# Designing a minibinder against a four-helix bundle protein

The target is a four-helix bundle protein from the Bacteroidota/Chlorobiota group.

Target sequence: MSSYKDLDIYQISLSLFLKTHPFTLKLPKHELYELGNQLRRSSDSVNTNIVEGYGRRSYKNDFIKFLVYSEASCLETISHLEKIKVLYPYLSQESEDLLNNYNLLGGKIHSFKEYVRSKWRC

Starting binder sequence: SEERRLMEAVLDDVLDELARSPPSDPRFVYYYAVAVALIDRLGDERGRAALDRAARGAPPPQRAHAANLVRTNPELREIARESVDLFVERKREQ

A model of the two together, with the target as the first chain:
């Protein structure tokens, strides 16, 4: 049975969320509800936009729209991680690792979006 | 003990988050995994019943997916154990 759970971009975004969420708990207390919250929300949105897009897949343009939202959330997540990398040197390696993985994920979402644009049957 | 009390309070918080998490949201998997790690560390069978109740709102496939990931994914279990330590420390600071 086909499901959004079979998509590589779903699996990768879930994996990255599971790593990102506890990473934010290592930030200073004042950031937990500031930059940490922003990062948690954007990383969640990467995944949930893929799921919502898949749920609307009978309407090609809706599916594409949510994949665009997912790409945007990926860029937002990268931006937050770049800030953390600079602001908190003790987190710089883990920030860099996450940032690189979100950059790769963004490329995969883009490729899947272009596949949907050209090949998806609705 | 104080450590046990903190872990019990963290478990309550985690189960609340789990119950509020939409079943298809990655937060559901995350909080499920953290709850399992807390319950294992506490060694309290009552925690399992509480977890089952908190997860009851999720359709069986989503519950099974989370449980299966925890069972078969060592990296997720390690993430969950690390998260327990971080949540307990945050609770101690309150």
């Amino acid at each position: 049975m086909s499901s959004y759970k079979d998509l590589d971009i779903y699996q990768i975004s879930l994996s990255l969320f599971l790593k990102t969420h506890p990473f934010t708990l290592k930030l200073p207390k004042h950031e937990l509800y500031e930059l940490g919250n922003q990062l948690r929300r954007s990383s969640d949105s990467v995944n949930t936009n893929i799921v919502e897009g898949y749920g609307r897949r009978s309407y090609k343009n809706d599916f594409i729209k949510f994949l665009v939202y997912s790409e945007a959330s990926c860029l937002e997540t990268i931006s937050h991680l770049e800030k953390i990398k600079v602001l908190y040197p003790y987190l710089s390696q883990e920030s860099e690792d996450l940032l690189n993985n979100y950059n790769l994920l963004g490329g995969k979402i883009h490729s899947f979006k272009e596949y949907v644009r050209s090949k998806w049957r609705c | 003990s104080e450590e046990r009390r903190l872990m019990e309070a963290v478990l309550d918080d985690v189960l609340d988050e789990l119950a509020r998490s939409p079943p298809s949201d990655p937060r559901f998997v995350y909080y499920y995994a953290v709850a399992v790690a807390l319950i294992d560390r506490l060694g309290d069978e009552r925690g399992r019943a509480a977890l089952d109740r908190a997860a009851r709102g999720a359709p069986p496939p989503q519950r099974a997916h989370a449980a299966n990931l925890v069972r078969t994914n060592p990296e997720l279990r390690e993430i969950a154990r690390e998260s327990v330590d971080l949540f307990v420390e945050r609770k101690r600071e309150q």

All structures here are computed, and every outcome comes from comparing predicted interfaces, not from measurement.

## Binder helices 5 and 2

Round 1. Is F87L bad news for binding?

Result: No, it is predicted to be good news. In binder helix 5, Leu87 rests against target Leu25, as Phe87 did, so the contacts do not explain the gain. This variant becomes the parent, the best design so far, on which further swaps are made.

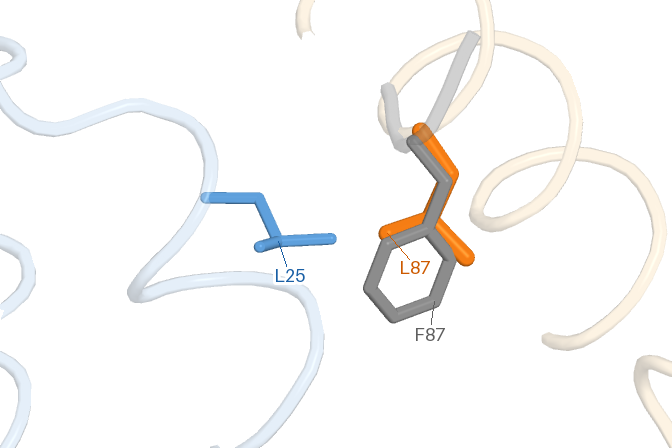
F87L beside target Leu25, with the old side chain in gray, the new one in orange and the target in blue. These views use one predicted model apiece and draw its polar contacts as dashes; a bond that most other predictions lack is treated as absent in the text.

Round 2. Which tag fits R27G: better, worse or tie?

Result: Worse, by a large predicted margin. In binder helix 2, Arg27 lies against target Phe17 and forms a salt bridge with target Asp44. Glycine can do neither and may also loosen the helix. The variant cannot be placed reliably on the target.

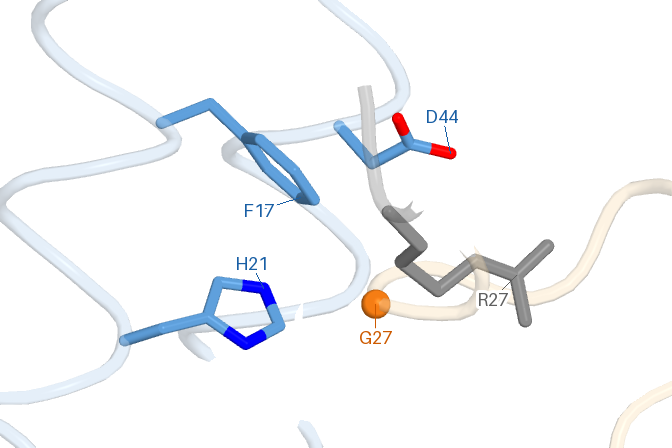
R27G with target Phe17, His21 and Asp44.

Round 3. Would E75D/E93K make the binder better?

Result: Probably not; it looks far worse. In binder helix 5, Glu75 pairs with target Lys19, a salt bridge that the shorter aspartate apparently cannot reach. Binder Glu93 only grazes target Lys29, and Lys93 finds no lasting partner. The lost bridge is the likelier cause, though neither swap is tested alone.

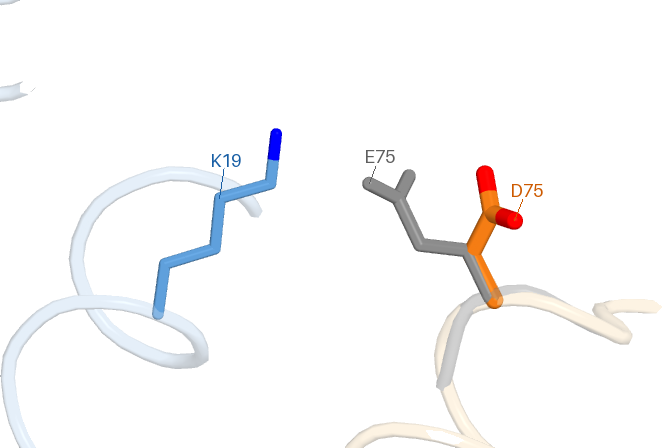
E75D with target Lys19.

Round 4. Would P26Y/R90D outcompete the parent for the target?

Result: No, it is predicted to lose heavily. Binder Pro26 nestles against target Phe17, Asp44 and Asn47, while binder Arg90 leans on target Leu32. Tyrosine may be too bulky and aspartate too short, but the variant has no dependable modelled arrangement to show this.

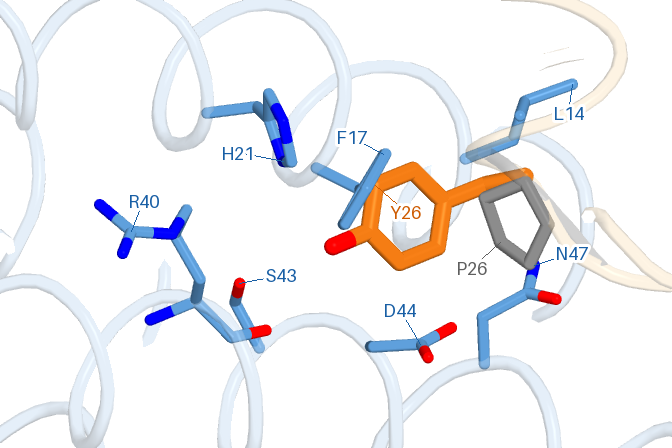
P26Y overlaid on the parent's pose, near target Phe17, Asp44 and Asn47.

Round 5. Is S83M a better binder, a worse binder or equivalent?

Result: A far worse binder, by prediction. Ser83, in binder helix 5, just brushes target Pro22. With methionine, the binder's placement becomes uncertain, suggesting that this gap has little room for a long side chain.

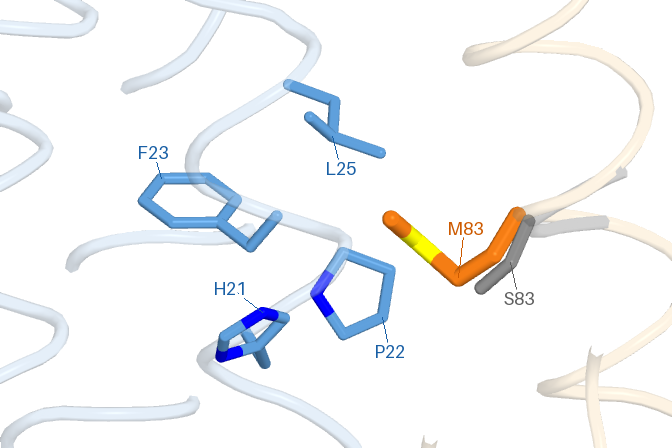
S83M overlaid on the parent's pose, near target His21, Pro22, Phe23 and Leu25.

## Binder helix 4, the start of helix 2 and their surroundings

Round 6. Does P61D spell bad news for binding?

Result: No, the predicted news is good. In binder helix 4, Pro61 hardly reaches target Lys5, whereas Asp61 forms a salt bridge with it. Neighbouring binder Gln62 also gains hydrogen bonds to target Tyr4 and Lys5. Matching the lysine's positive charge plausibly drives the gain, and P61D joins the parent.

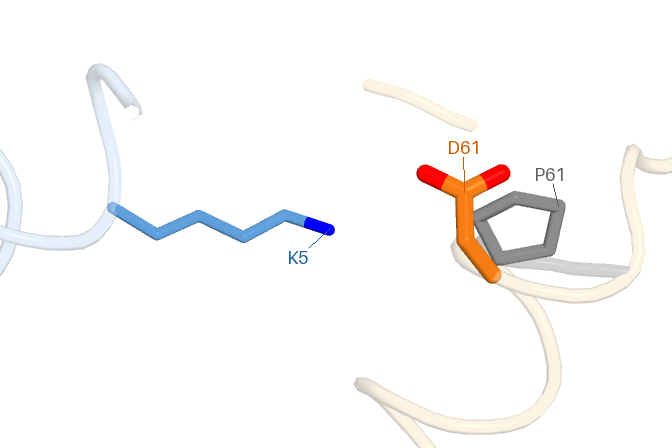
P61D with target Lys5.

Round 7. Should P23G/D25P be tagged better, worse or tie?

Result: Better, as modelled. Binder Asp25 sat near target Asp44, a like charge; Pro25 instead meets target Thr48 and Val51. Gly23, in the preceding loop, skims target Thr48, where Pro23 had no stable contact.

Binder Ser24 gains a hydrogen bond to target Asp44, as does binder His65 to target Tyr10. Binder Arg27 trades its salt bridge with target Asp44 for packing, and binder Gln62 loses its new hydrogen bonds. Relief of repulsion may help, but the credit cannot be divided. Both swaps are carried forward.

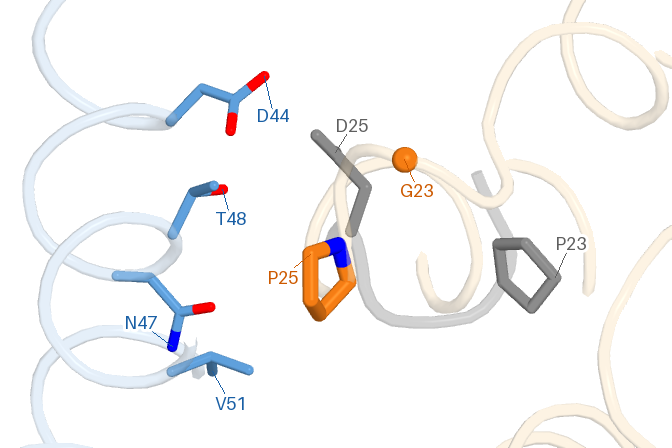
P23G/D25P with target Asp44, Asn47, Thr48 and Val51.

Round 8. Would H65Y/L76Y improve the binder?

Result: Probably not; it looks worse. Binder Tyr65 touches target Lys5 and Tyr10 but lacks histidine's hydrogen bond to the latter, and binder Asp61 loses its salt bridge. In helix 5, binder Tyr76 contacts target Leu18, as leucine did. The polar losses may matter, though either swap could be responsible.

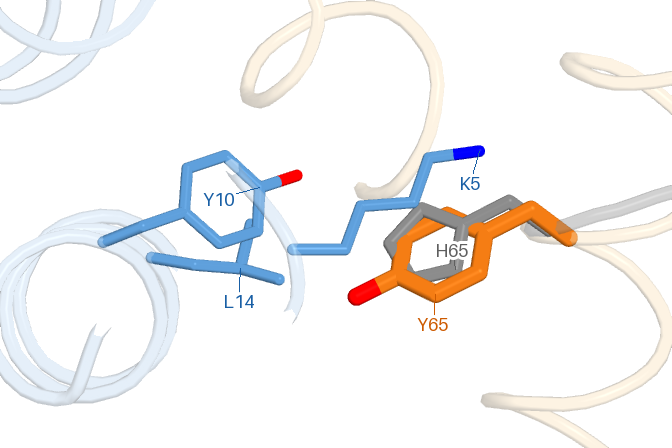
H65Y with target Lys5, Tyr10 and Leu14.

Round 9. Would R27F beat the parent to the target?

Result: No, it is expected to lose. Binder Phe27 keeps arginine's contacts with target Phe17 and Asp44 and adds target His21 and Arg40. However, binder Pro25 leaves target Thr48 and Val51, and binder Pro26 leaves target Asp44. The ring may displace the helix tip, and it offers the nearby acid no positive charge.

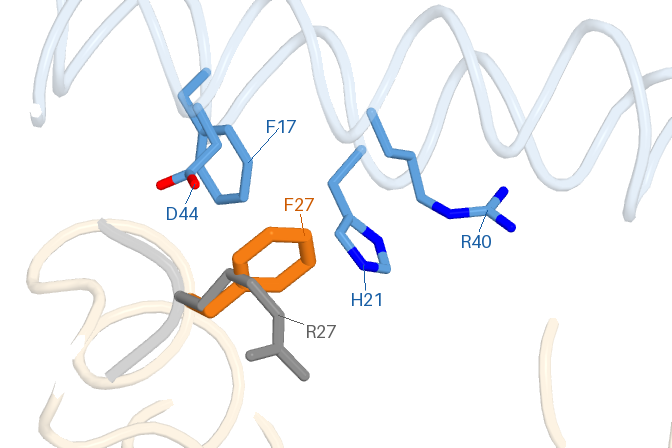
R27F with target Phe17, His21, Arg40 and Asp44.

Round 10. How does H65K/L76V rate: better binder, worse binder or equivalent?

Result: A much worse binder in the prediction. Binder Lys65 gives up the hydrogen bond to target Tyr10 and puts a positive charge beside target Lys5. Binder Val76, shorter than leucine, scarcely reaches target Leu18. Repulsion and looser packing could both contribute.

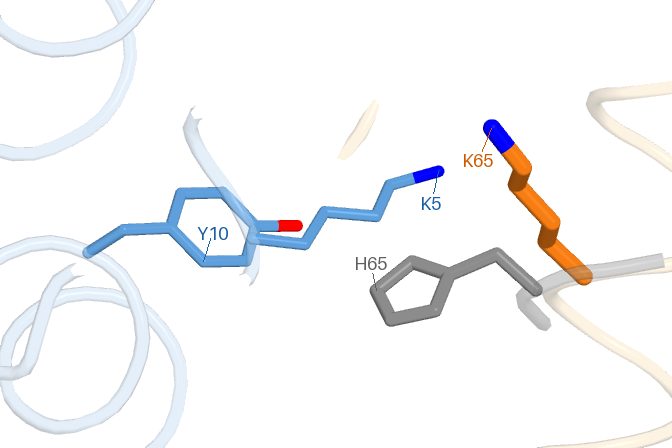
H65K with target Lys5 and Tyr10.

## Around target Leu14, Phe17 and Leu18

Round 11. Is V29I bad news for the binder?

Result: No, it is predicted to be neither good nor bad. In binder helix 2, Val29 touches target Leu14 and Leu18, while Ile29 retains only Leu14. A similar branched, nonpolar side chain seems tolerated, but the parent keeps valine.

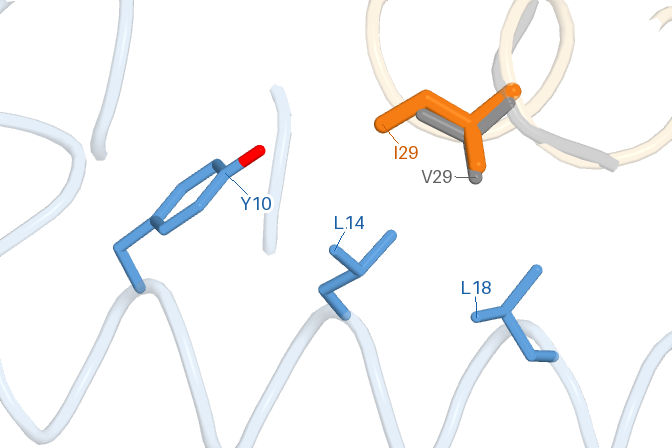
V29I with target Tyr10, Leu14 and Leu18.

Round 12. Better, worse or tie: which describes P26N/R90Y?

Result: Worse, with a large computed drop. Binder Asn26 touches target Leu14 and Phe17 and hydrogen-bonds to target Asp44 and Asn47, but binder Ser24 and Pro25 lose their contacts. Binder Tyr90 lies against target Lys29 and Leu32, without arginine's hydrogen bonds to the target backbone at Leu25 and Leu27. The losses at either site may outweigh the new bonds.

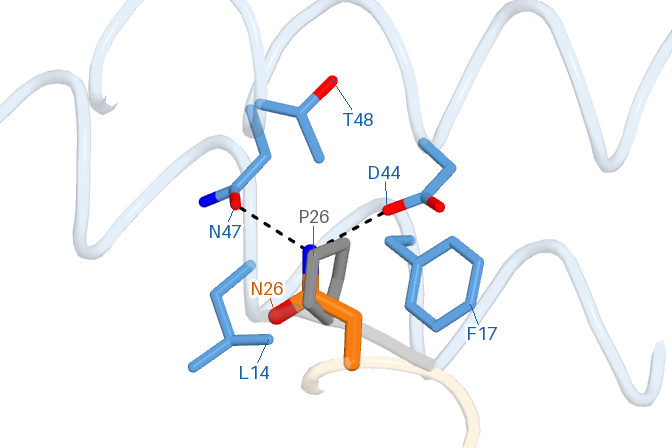
P26N with target Leu14, Phe17, Asp44 and Asn47.

Round 13. Would P26Q/Y31Q make for a better binder?

Result: Probably not; it looks much worse. Binder Gln26 hydrogen-bonds to target Asp44, Asn47 and Thr48, yet binder Pro25 loses its packing and binder Arg27 leaves target Phe17. Further along binder helix 2, Gln31 fails to replace Tyr31's hydrogen bond to target His21. The added polar contacts apparently do not compensate, and neither swap can be blamed alone.

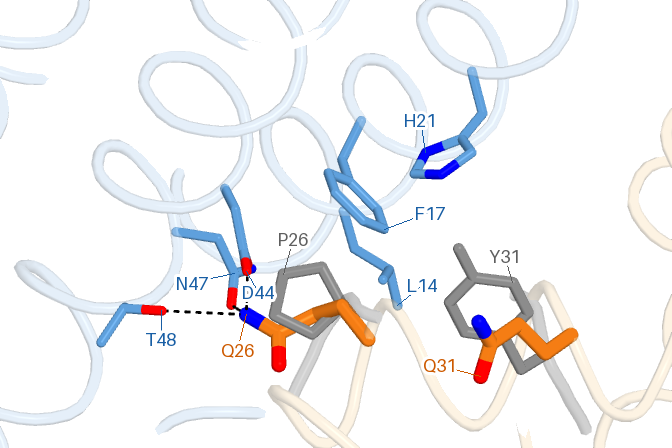
P26Q/Y31Q with target Phe17, His21, Asp44, Asn47 and Thr48.

Round 14. Would H65F outcompete the parent?

Result: No, the prediction has it losing. Binder Phe65 touches target Lys5 and Leu14, but its ring cannot hydrogen-bond to target Tyr10. Binder Pro25 also slips off target Thr48 and Val51. Every replacement tried for binder His65 loses the Tyr10 bond, which suggests that histidine's polar ring matters.

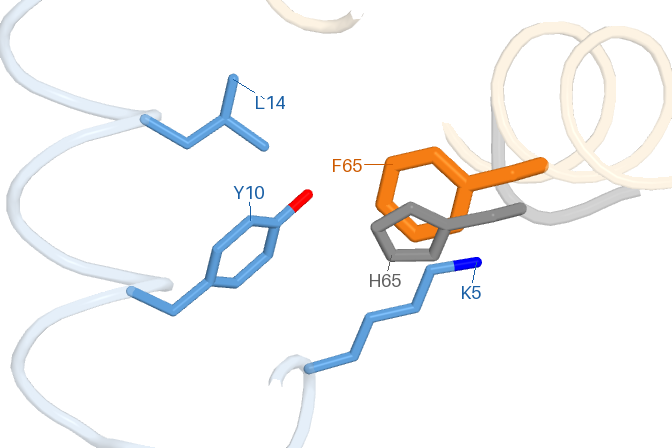
H65F with target Lys5, Tyr10 and Leu14.

Round 15. Does P26L give a better, worse or equivalent binder?

Result: A far worse binder, as computed. Binder Leu26 contacts target Leu14, Phe17 and Asn47 but not Asp44. Binder Arg27 also parts from that aspartate, and binder Pro25 from target Thr48 and Val51. This swap isolates position 26, where proline's compact, rigid ring probably seats the start of the helix.

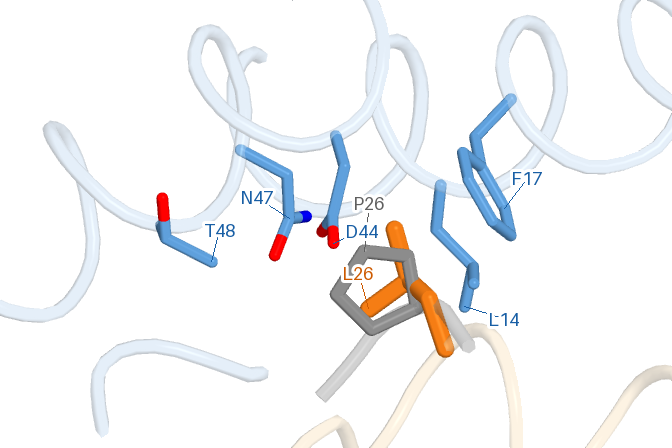
P26L with target Leu14, Phe17, Asp44 and Asn47.

Round 16. Would Y30S be bad news for binding?

Result: Yes, it is predicted to be very bad news. Tyr30, in binder helix 2, covers target Leu18, His21 and Pro22, whereas serine makes only glancing contact. Binder Tyr31 also loses its hydrogen bond to target His21. Binder Arg27 regains its salt bridge with target Asp44, seemingly too little to offset the missing ring.

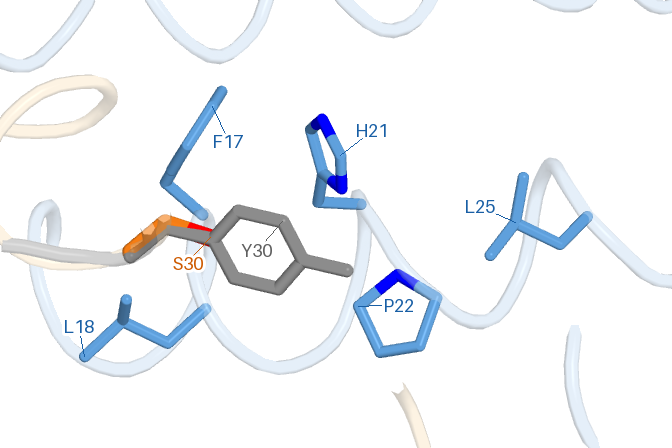
Y30S with target Phe17, Leu18, His21 and Pro22.

Round 17. Which tag does V29N earn: better, worse or tie?

Result: Worse, by a wide predicted margin. Binder Val29 sits against target Leu14 and Leu18, and with asparagine no convincing bound arrangement emerges. Since isoleucine is tolerated, the likely problem is burying a polar amide against leucine side chains that cannot hydrogen-bond to it.

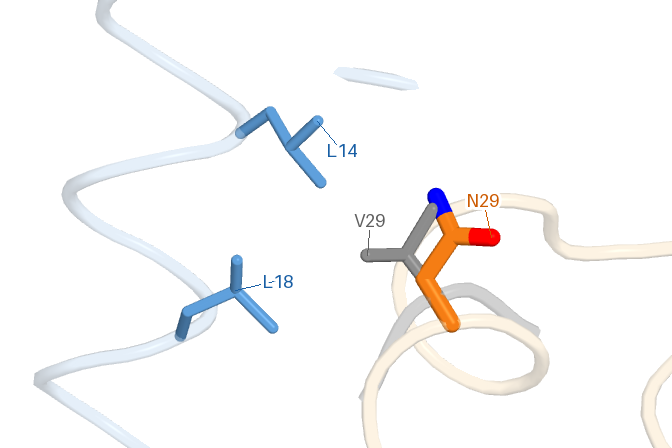
V29N with target Leu14 and Leu18.

## The whole interface

The best design is the parent from round 7, carrying P23G/D25P/P61D/F87L. It is predicted to bind far better than the start, and its interface is modelled with confidence.

Best binder sequence: SEERRLMEAVLDDVLDELARSPGSPPRFVYYYAVAVALIDRLGDERGRAALDRAARGAPPDQRAHAANLVRTNPELREIARESVDLLVERKREQ

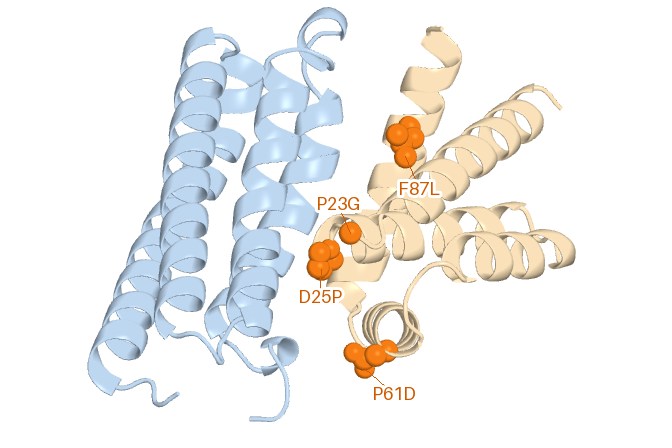
The whole complex, with the target in pale blue, the binder in pale orange and the side chains changed from the start as orange spheres.

The predictions favor a binder that covers the target's nonpolar stripe of Leu14, Phe17, Leu18, Pro22 and Leu25. In binder helix 2, that means proline at 26, arginine at 27, valine or isoleucine at 29 and a large ring such as tyrosine at 30. Binder helix 5 adds aliphatic packing through Leu76, Ile79, Leu86 and Leu87, with a small residue at 83.

Around this core, they favor matched polar partners: binder Asp61 for target Lys5, and binder His65 for target Tyr10. Paired swaps give less direct support to binder Gly23, Pro25, Tyr31, Glu75 and Arg90.

They disfavor like charges near target Lys5 or Asp44 and, on the binder, bulk at 26 or 83, a polar group at 29, and trimming the side chains at 27 or 30. New contacts are not predicted to pay when they unseat the start of binder helix 2.